# A nanobody against the Polycomb protein BMI-1-A

A helical tyrosine stands out in this site on Polycomb complex protein BMI-1-A, flanked by loops rich in cysteine and small hydrophobic residues. Variants of a nanobody against this surface were each compared with the running best. All structures and outcomes were computed, and none was measured in the laboratory.

Target: MSLLKMPLQQLNPHIMCVLCAGYLVDATTIIECLHSFCRSCIVKYLQSSHHCPVCDAEVHKTKPLLHIRPDRPLQDIVNKLVPGLVYDETQSPPGIRRKDRKRRHCSHR

Starting nanobody: QVQLVESGGGLVQAGGSLKVSCAASGRISRNSVMAWFRQAPGKEREFVSGIIGPSFTRYADSVKGRFTISRDNTKNTVSLQMDSLKPEDTAVYYCAAQTPYGALSRDPEEYDYWGQGTQVTVSS

Predicted starting complex, target first:
Amino acid sequence: MSLLKMPLQQLNPHIMCVLCAGYLVDATTIIECLHSFCRSCIVKYLQSSHHCPVCDAEVHKTKPLLHIRPDRPLQDIVNKLVPGLVYDETQSPPGIRRKDRKRRHCSHR
Amino acid sequence: QVQLVESGGGLVQAGGSLKVSCAASGRISRNSVMAWFRQAPGKEREFVSGIIGPSFTRYADSVKGRFTISRDNTKNTVSLQMDSLKPEDTAVYYCAAQTPYGALSRDPEEYDYWGQGTQVTVSS
């Protein structure tokens, strides 16, 4: 109830992964620039690039996977703000665009 | 300030292969999202494939395993290699971009720049 006081459109840039265009799953943050992604997305991305997908900062010269960390506080926030995406699709939570429901999750697993 | 031009469309028999390419002019960065959409007559434009960075890719389920997206940043070009083509793949194929940065989205409304499209026709 109270997590709908702010429109999700204002929050989306902070709780979505640019790599999959869905809400964060296993939120993982680059230590150097503090941008966050789904764990499966950033791990896959860093196999072929050593730079942040958002700001292009170098993550690490040779071992970028040692320079990301799980972000449990961020993931907890995401889980609390977006509970309606698991409900009946005929009901949309306030502040969630119809197209945001369609792209809710990273297809990890 | 970015222009996208598709090429390489044509007529091909079912089971055949075709490569479509998209040349971008203007400022394209490694963080830019480049994507292919397609539109068959009477249908909505649908996501086919997208790429961000050198090789982070996504595919629509209907083309996964048959289509390969690739990117050559030195030529500002994204290509879509289409193998095992089916009549259902017949459509106008559009190149789209979000630059200098964006999310790799299946939603066409998230893309700022579009090409004119190139026709791909797959005959039985």

Numbering is sequential along each chain, with no antibody scheme applied. At the start, the nanobody's F56 lay against the target's tyrosine, Y45, along with L19, C41 and K44. In CDR1, R30 formed a salt bridge with target D56, while CDR3 reached target V18, A21 and V54.

## CDR3 and the target's valines

G102L with A103P scored far below the starting design. Nanobody G102 had grazed target V18, and A103 had rested on V18 and A21, but the variant could not be placed reliably. Both changes restrict the backbone and add bulk, so either could have been responsible.

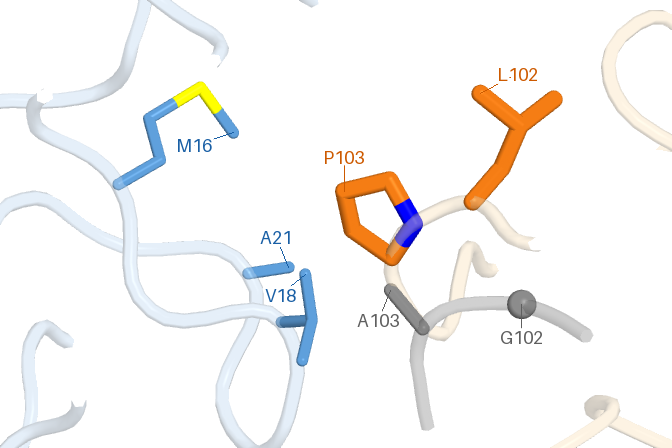
A103P and G102L near target M16, V18 and A21, with old side chains gray, new ones orange and target residues blue. Throughout, dashed lines are the polar contacts of just the one model drawn; the text counts only contacts that most of the models share.

Y101G increased predicted affinity and became the running best. The tyrosine had packed against target V54, whereas glycine only brushed V18 and V54. The contacts do not explain the gain, though removing the ring may have let CDR3 settle more comfortably.

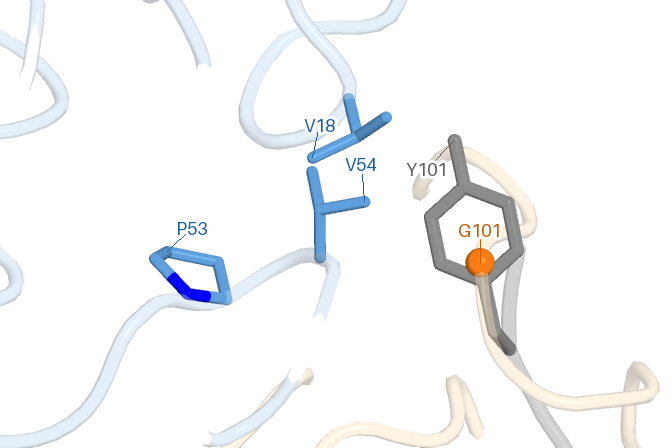
Y101G beside target V18, P53 and V54.

## Around the target's V54 and S48

N31R with P54L was strongly disfavored by the calculation. Nanobody N31 had hydrogen-bonded to the backbone of target P53 and V54, while nanobody P54 lay against target S48 and S49. No dependable pose remained, and either longer side chain might have crowded these close contacts.

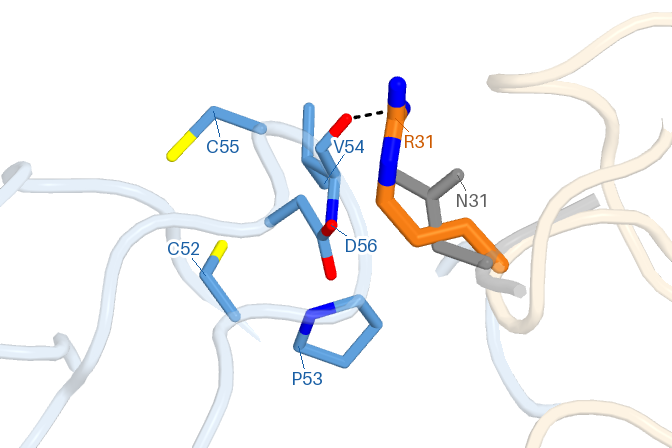
N31R beside the target stretch from C52 to D56.

G101E made the nanobody much less likely to bind, by the model. Glycine's light touch on target V18 and V54 gave way to an uncertain pose. Since tyrosine had been accommodated here, size alone is an unlikely cause, and a charge beside hydrophobic valines is more plausible.

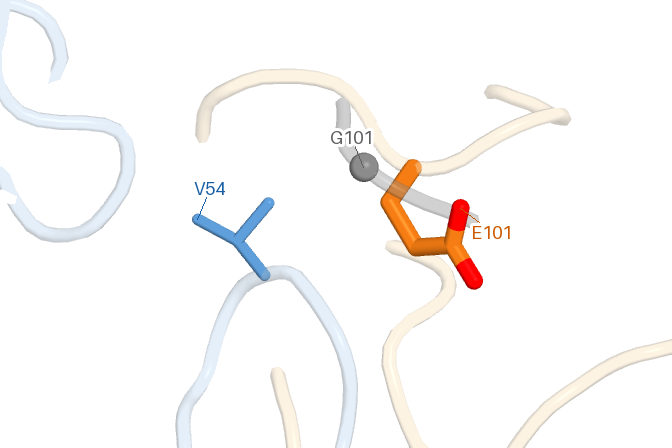
G101E beside target V54.

Predicted affinity fell sharply with G53S. This CDR2 glycine had just reached target Y45, and the serine variant had no reliable placement. There may be no room for a side chain, or the loop may need a backbone shape that favors glycine.

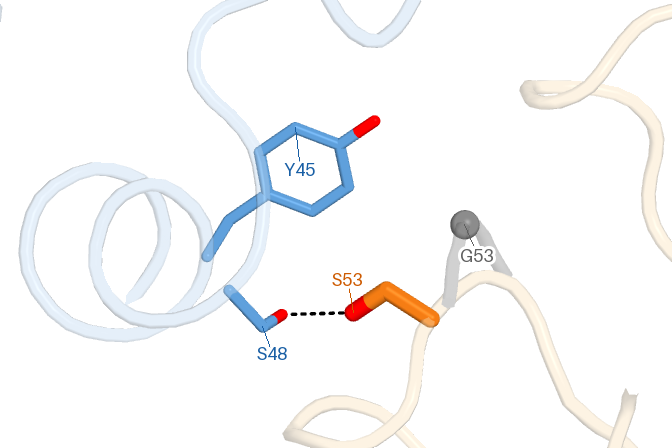
G53S near target Y45 and S48.

S55H scored far below the running best. Serine had hydrogen-bonded to target S48, whereas histidine merely leaned on it. Nanobody N31 also lost its bond to the backbone of target V54, suggesting that the larger ring disturbed the fit beyond CDR2.

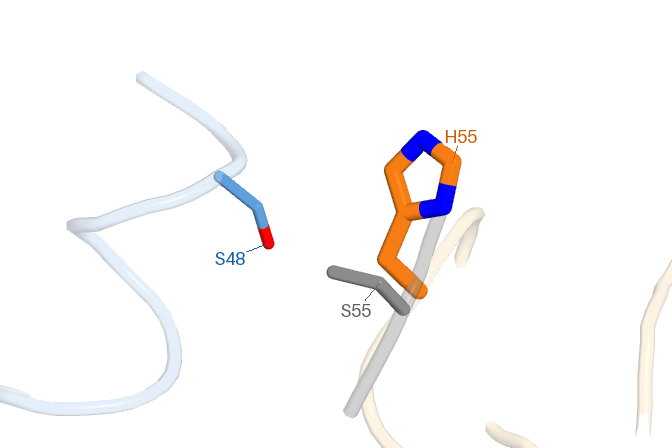
S55H beside target S48.

## The V18 and A21 patch and its surroundings

A103Q with L104F was expected to hurt considerably. Alanine had covered target V18 and A21, and L104 had shared a backbone-to-backbone hydrogen bond with V18. The variant yielded no trustworthy pose. Such a bond needs the chains close together, which either larger residue could have prevented.

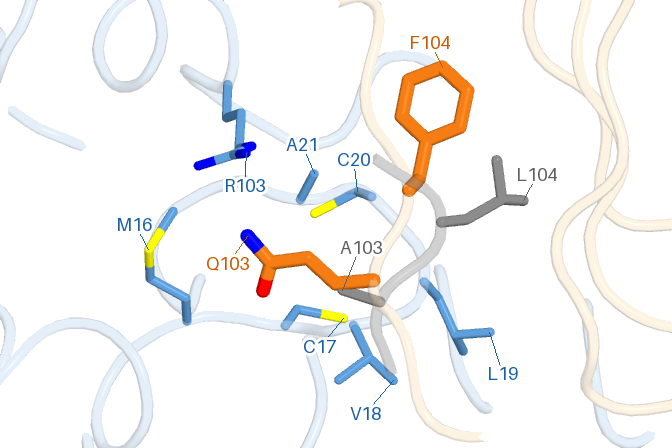
A103Q and L104F near the target's M16 to A21 stretch and R103.

A103P alone was favored by the calculation and joined Y101G in the running best. Proline kept alanine's contacts with target V18 and A21, and its compact, nonpolar ring probably suited that patch while steadying the loop. This casts suspicion on G102L in the opening variant, although that design still carried Y101.

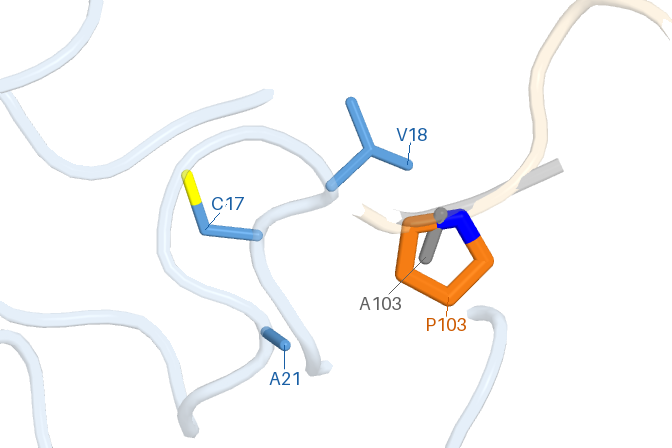
A103P beside target C17, V18 and A21.

R106P scored about level with the running best and was not kept. Arginine had no lasting target contact, and proline only skimmed target A21. Meanwhile, nanobody R58 stopped packing against target C20, with no clear net effect.

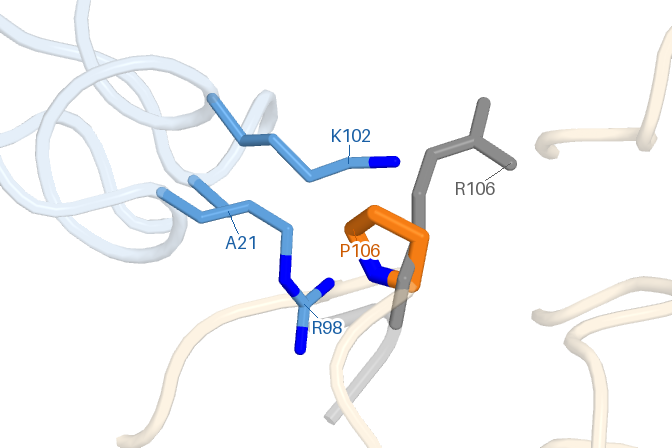
R106P with target A21, R98 and K102.

G53I with P103L greatly decreased predicted affinity. Glycine had lightly touched target Y45 and proline had covered target V18 and A21, but the new complex could not be modelled with confidence. Isoleucine may have met the same obstacle as serine at position 53, so leucine's own effect is unknown.

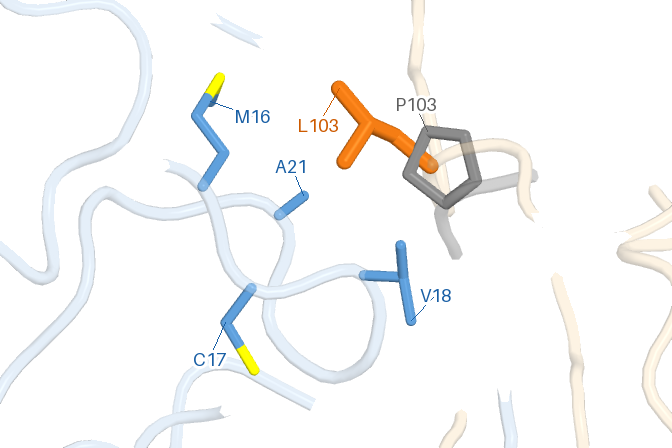
P103L near target M16, C17, V18 and A21.

## CDR1 and the span of CDR3

With N31W, the design was far less likely to bind, by the model. Asparagine had nestled against target P53 and D56 and bonded to the backbone of V54. Tryptophan left the pose unresolved, probably because its broad ring cannot reproduce the fit of a small amide.

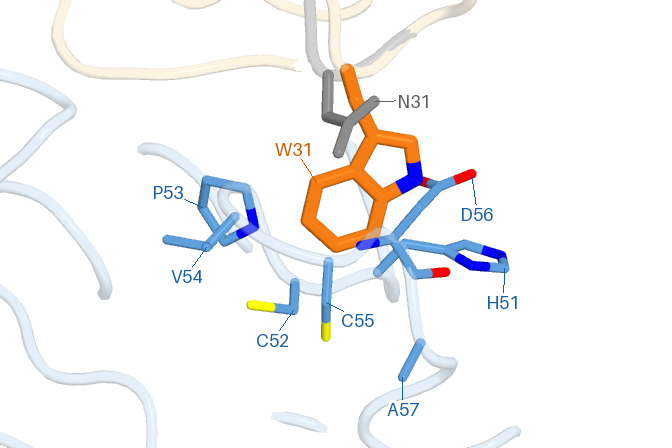
N31W, laid onto the earlier design's pose, beside the target stretch from H51 to A57.

R106P with E110T scored above the running best, and both changes were carried forward. Neither position held a steady target contact before or after, as E110's starting salt bridge to target R103 had already gone. Nanobody R58 again lost its packing on target C20. Because R106P alone had been neutral, E110T appears to have mattered, by itself or with the proline, but the contacts do not show how.

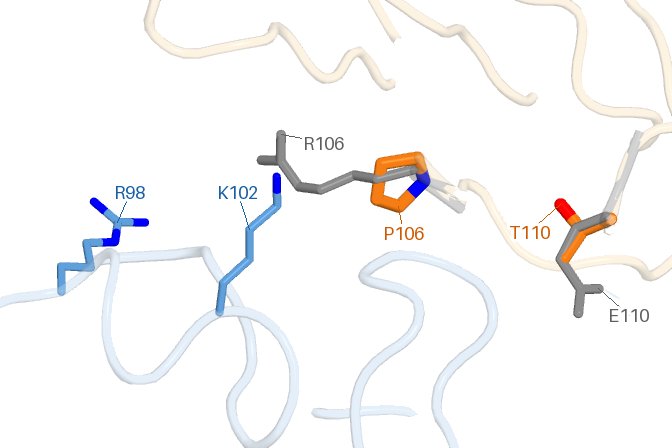
R106P and E110T with target R98 and K102.

G102E was heavily disfavored by the calculation. Glutamate grazed target V18 just as glycine had, while nanobody N31 lost its packing against target D56. Together with the earlier leucine variant, this suggests that CDR3 needs glycine's small size or flexibility here.

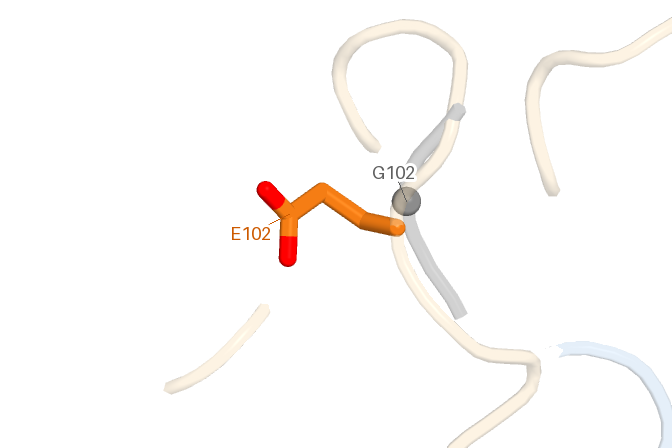
G102E, with no target residue close enough to be drawn.

## The target surface from S48 to D56

P54G with G101R brought a large decrease in predicted affinity. Proline had sat on target S48 and S49, and glycine had brushed target V18, P53 and V54. No convincing pose emerged. Loosening CDR2 or placing another charge by the valines could each account for that.

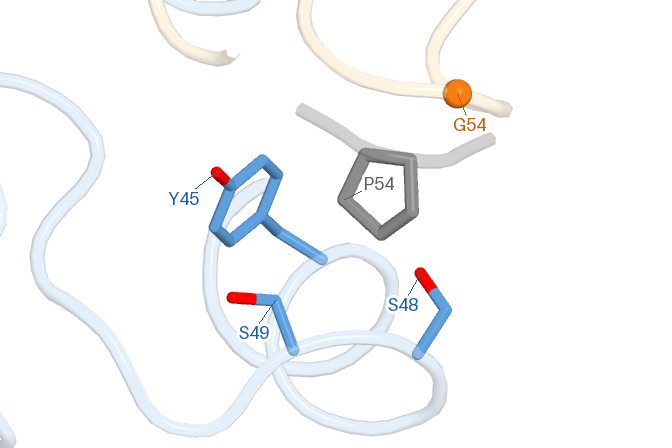
P54G near target Y45, S48 and S49.

P54V on its own also scored far below the running best. Proline's packing on target S48 and S49 was replaced by an indeterminate pose. Valine is similarly sized and nonpolar, so the ring's shape and its hold on the backbone were probably what counted.

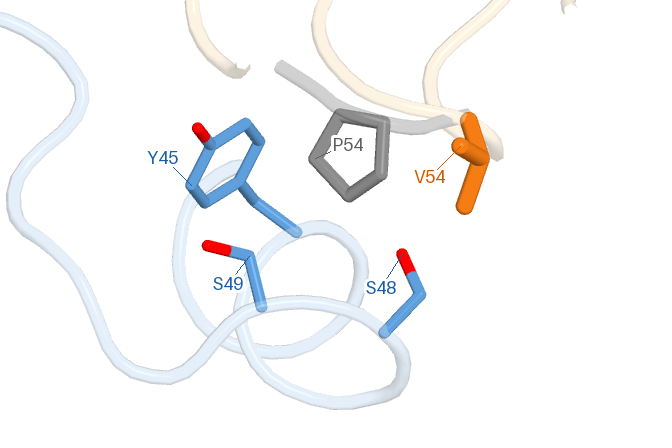
P54V near target Y45, S48 and S49.

R30Y with N31Y was expected to hurt badly. Arginine had packed on target H51 and D56, hydrogen-bonding to the first and forming a salt bridge with the second, while asparagine bonded to the backbone of target V54. The variant had no reliable pose. Tyrosine cannot supply arginine's charge and may be too bulky at position 31, but the two effects were not separated.

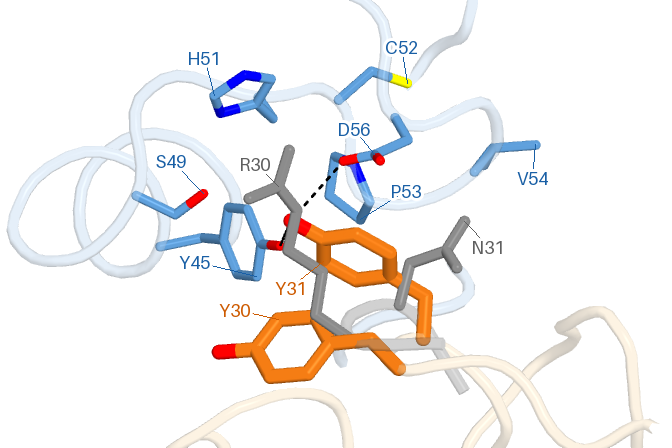
N31Y and R30Y near target Y45, S49, H51, P53, V54 and D56.

S55G decreased predicted affinity, though less severely than histidine had. The hydrogen bond to target S48 disappeared, and glycine made no lasting contact in its place. Both replacements lost this bond, which points to the serine hydroxyl as the useful feature.

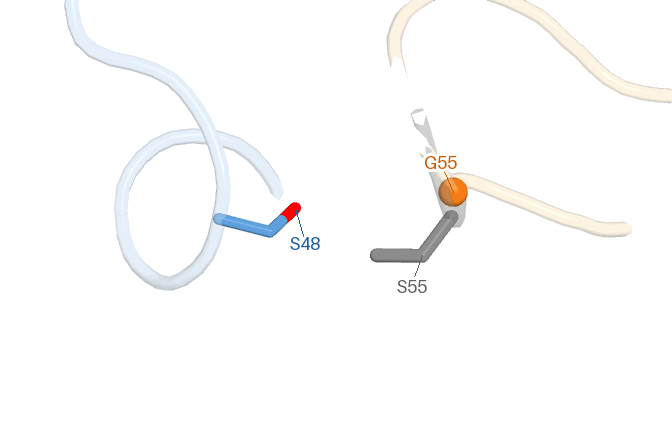
S55G beside target S48.

N31Y with P54S was strongly disfavored by the calculation. Asparagine had engaged target P53, V54 and D56, and proline target S48 and S49, but the variant could not be positioned with any certainty. Both positions had already proved sensitive to single changes, so neither change can take the blame alone.

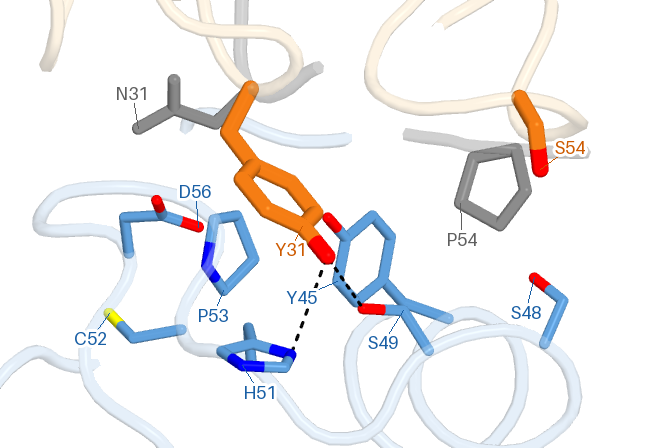
N31Y and P54S near target Y45, S48, S49, H51, P53 and D56.

## What the target asks of a binder

The best design carried Y101G, A103P, R106P and E110T. It scored far above the start and had a confidently predicted interface.

Final nanobody: QVQLVESGGGLVQAGGSLKVSCAASGRISRNSVMAWFRQAPGKEREFVSGIIGPSFTRYADSVKGRFTISRDNTKNTVSLQMDSLKPEDTAVYYCAAQTPGGPLSPDPETYDYWGQGTQVTVSS

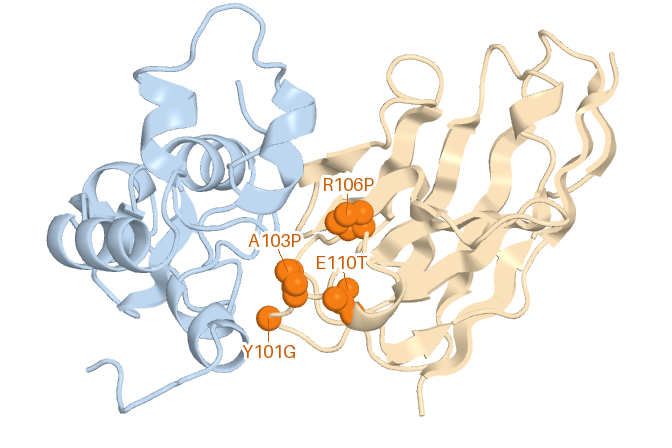
The whole final complex, with the target pale blue, the nanobody pale orange and side chains that differ from the start as orange spheres.

In CDR1, the predictions favor keeping a positive R30 against target H51 and D56, and the small amide of N31 against the backbone of target V54. In CDR2, they favor glycine at 53, proline at 54 and a serine at 55 that bonds to target S48. Nanobody I52 and F56 supplied hydrophobic cover for target L19, F56 also met Y45, and R58 bonded to the backbone of C20, though these three positions were never varied.

In CDR3, the predictions favor glycines at 101 and 102, a compact proline at 103 over target V18 and A21, and an intact backbone bond from L104 to V18. P106 and T110 were favored as a pair without steady target contacts, and the starting salt bridges from CDR3 were absent from the final model.

The changes to avoid, by the model, are bulk at nanobody position 31, a side chain at 53, loss of P54 or the S55 hydroxyl, and negative charge at 101 or 102. This site appears to favor small, well-shaped residues that let the loops lie close.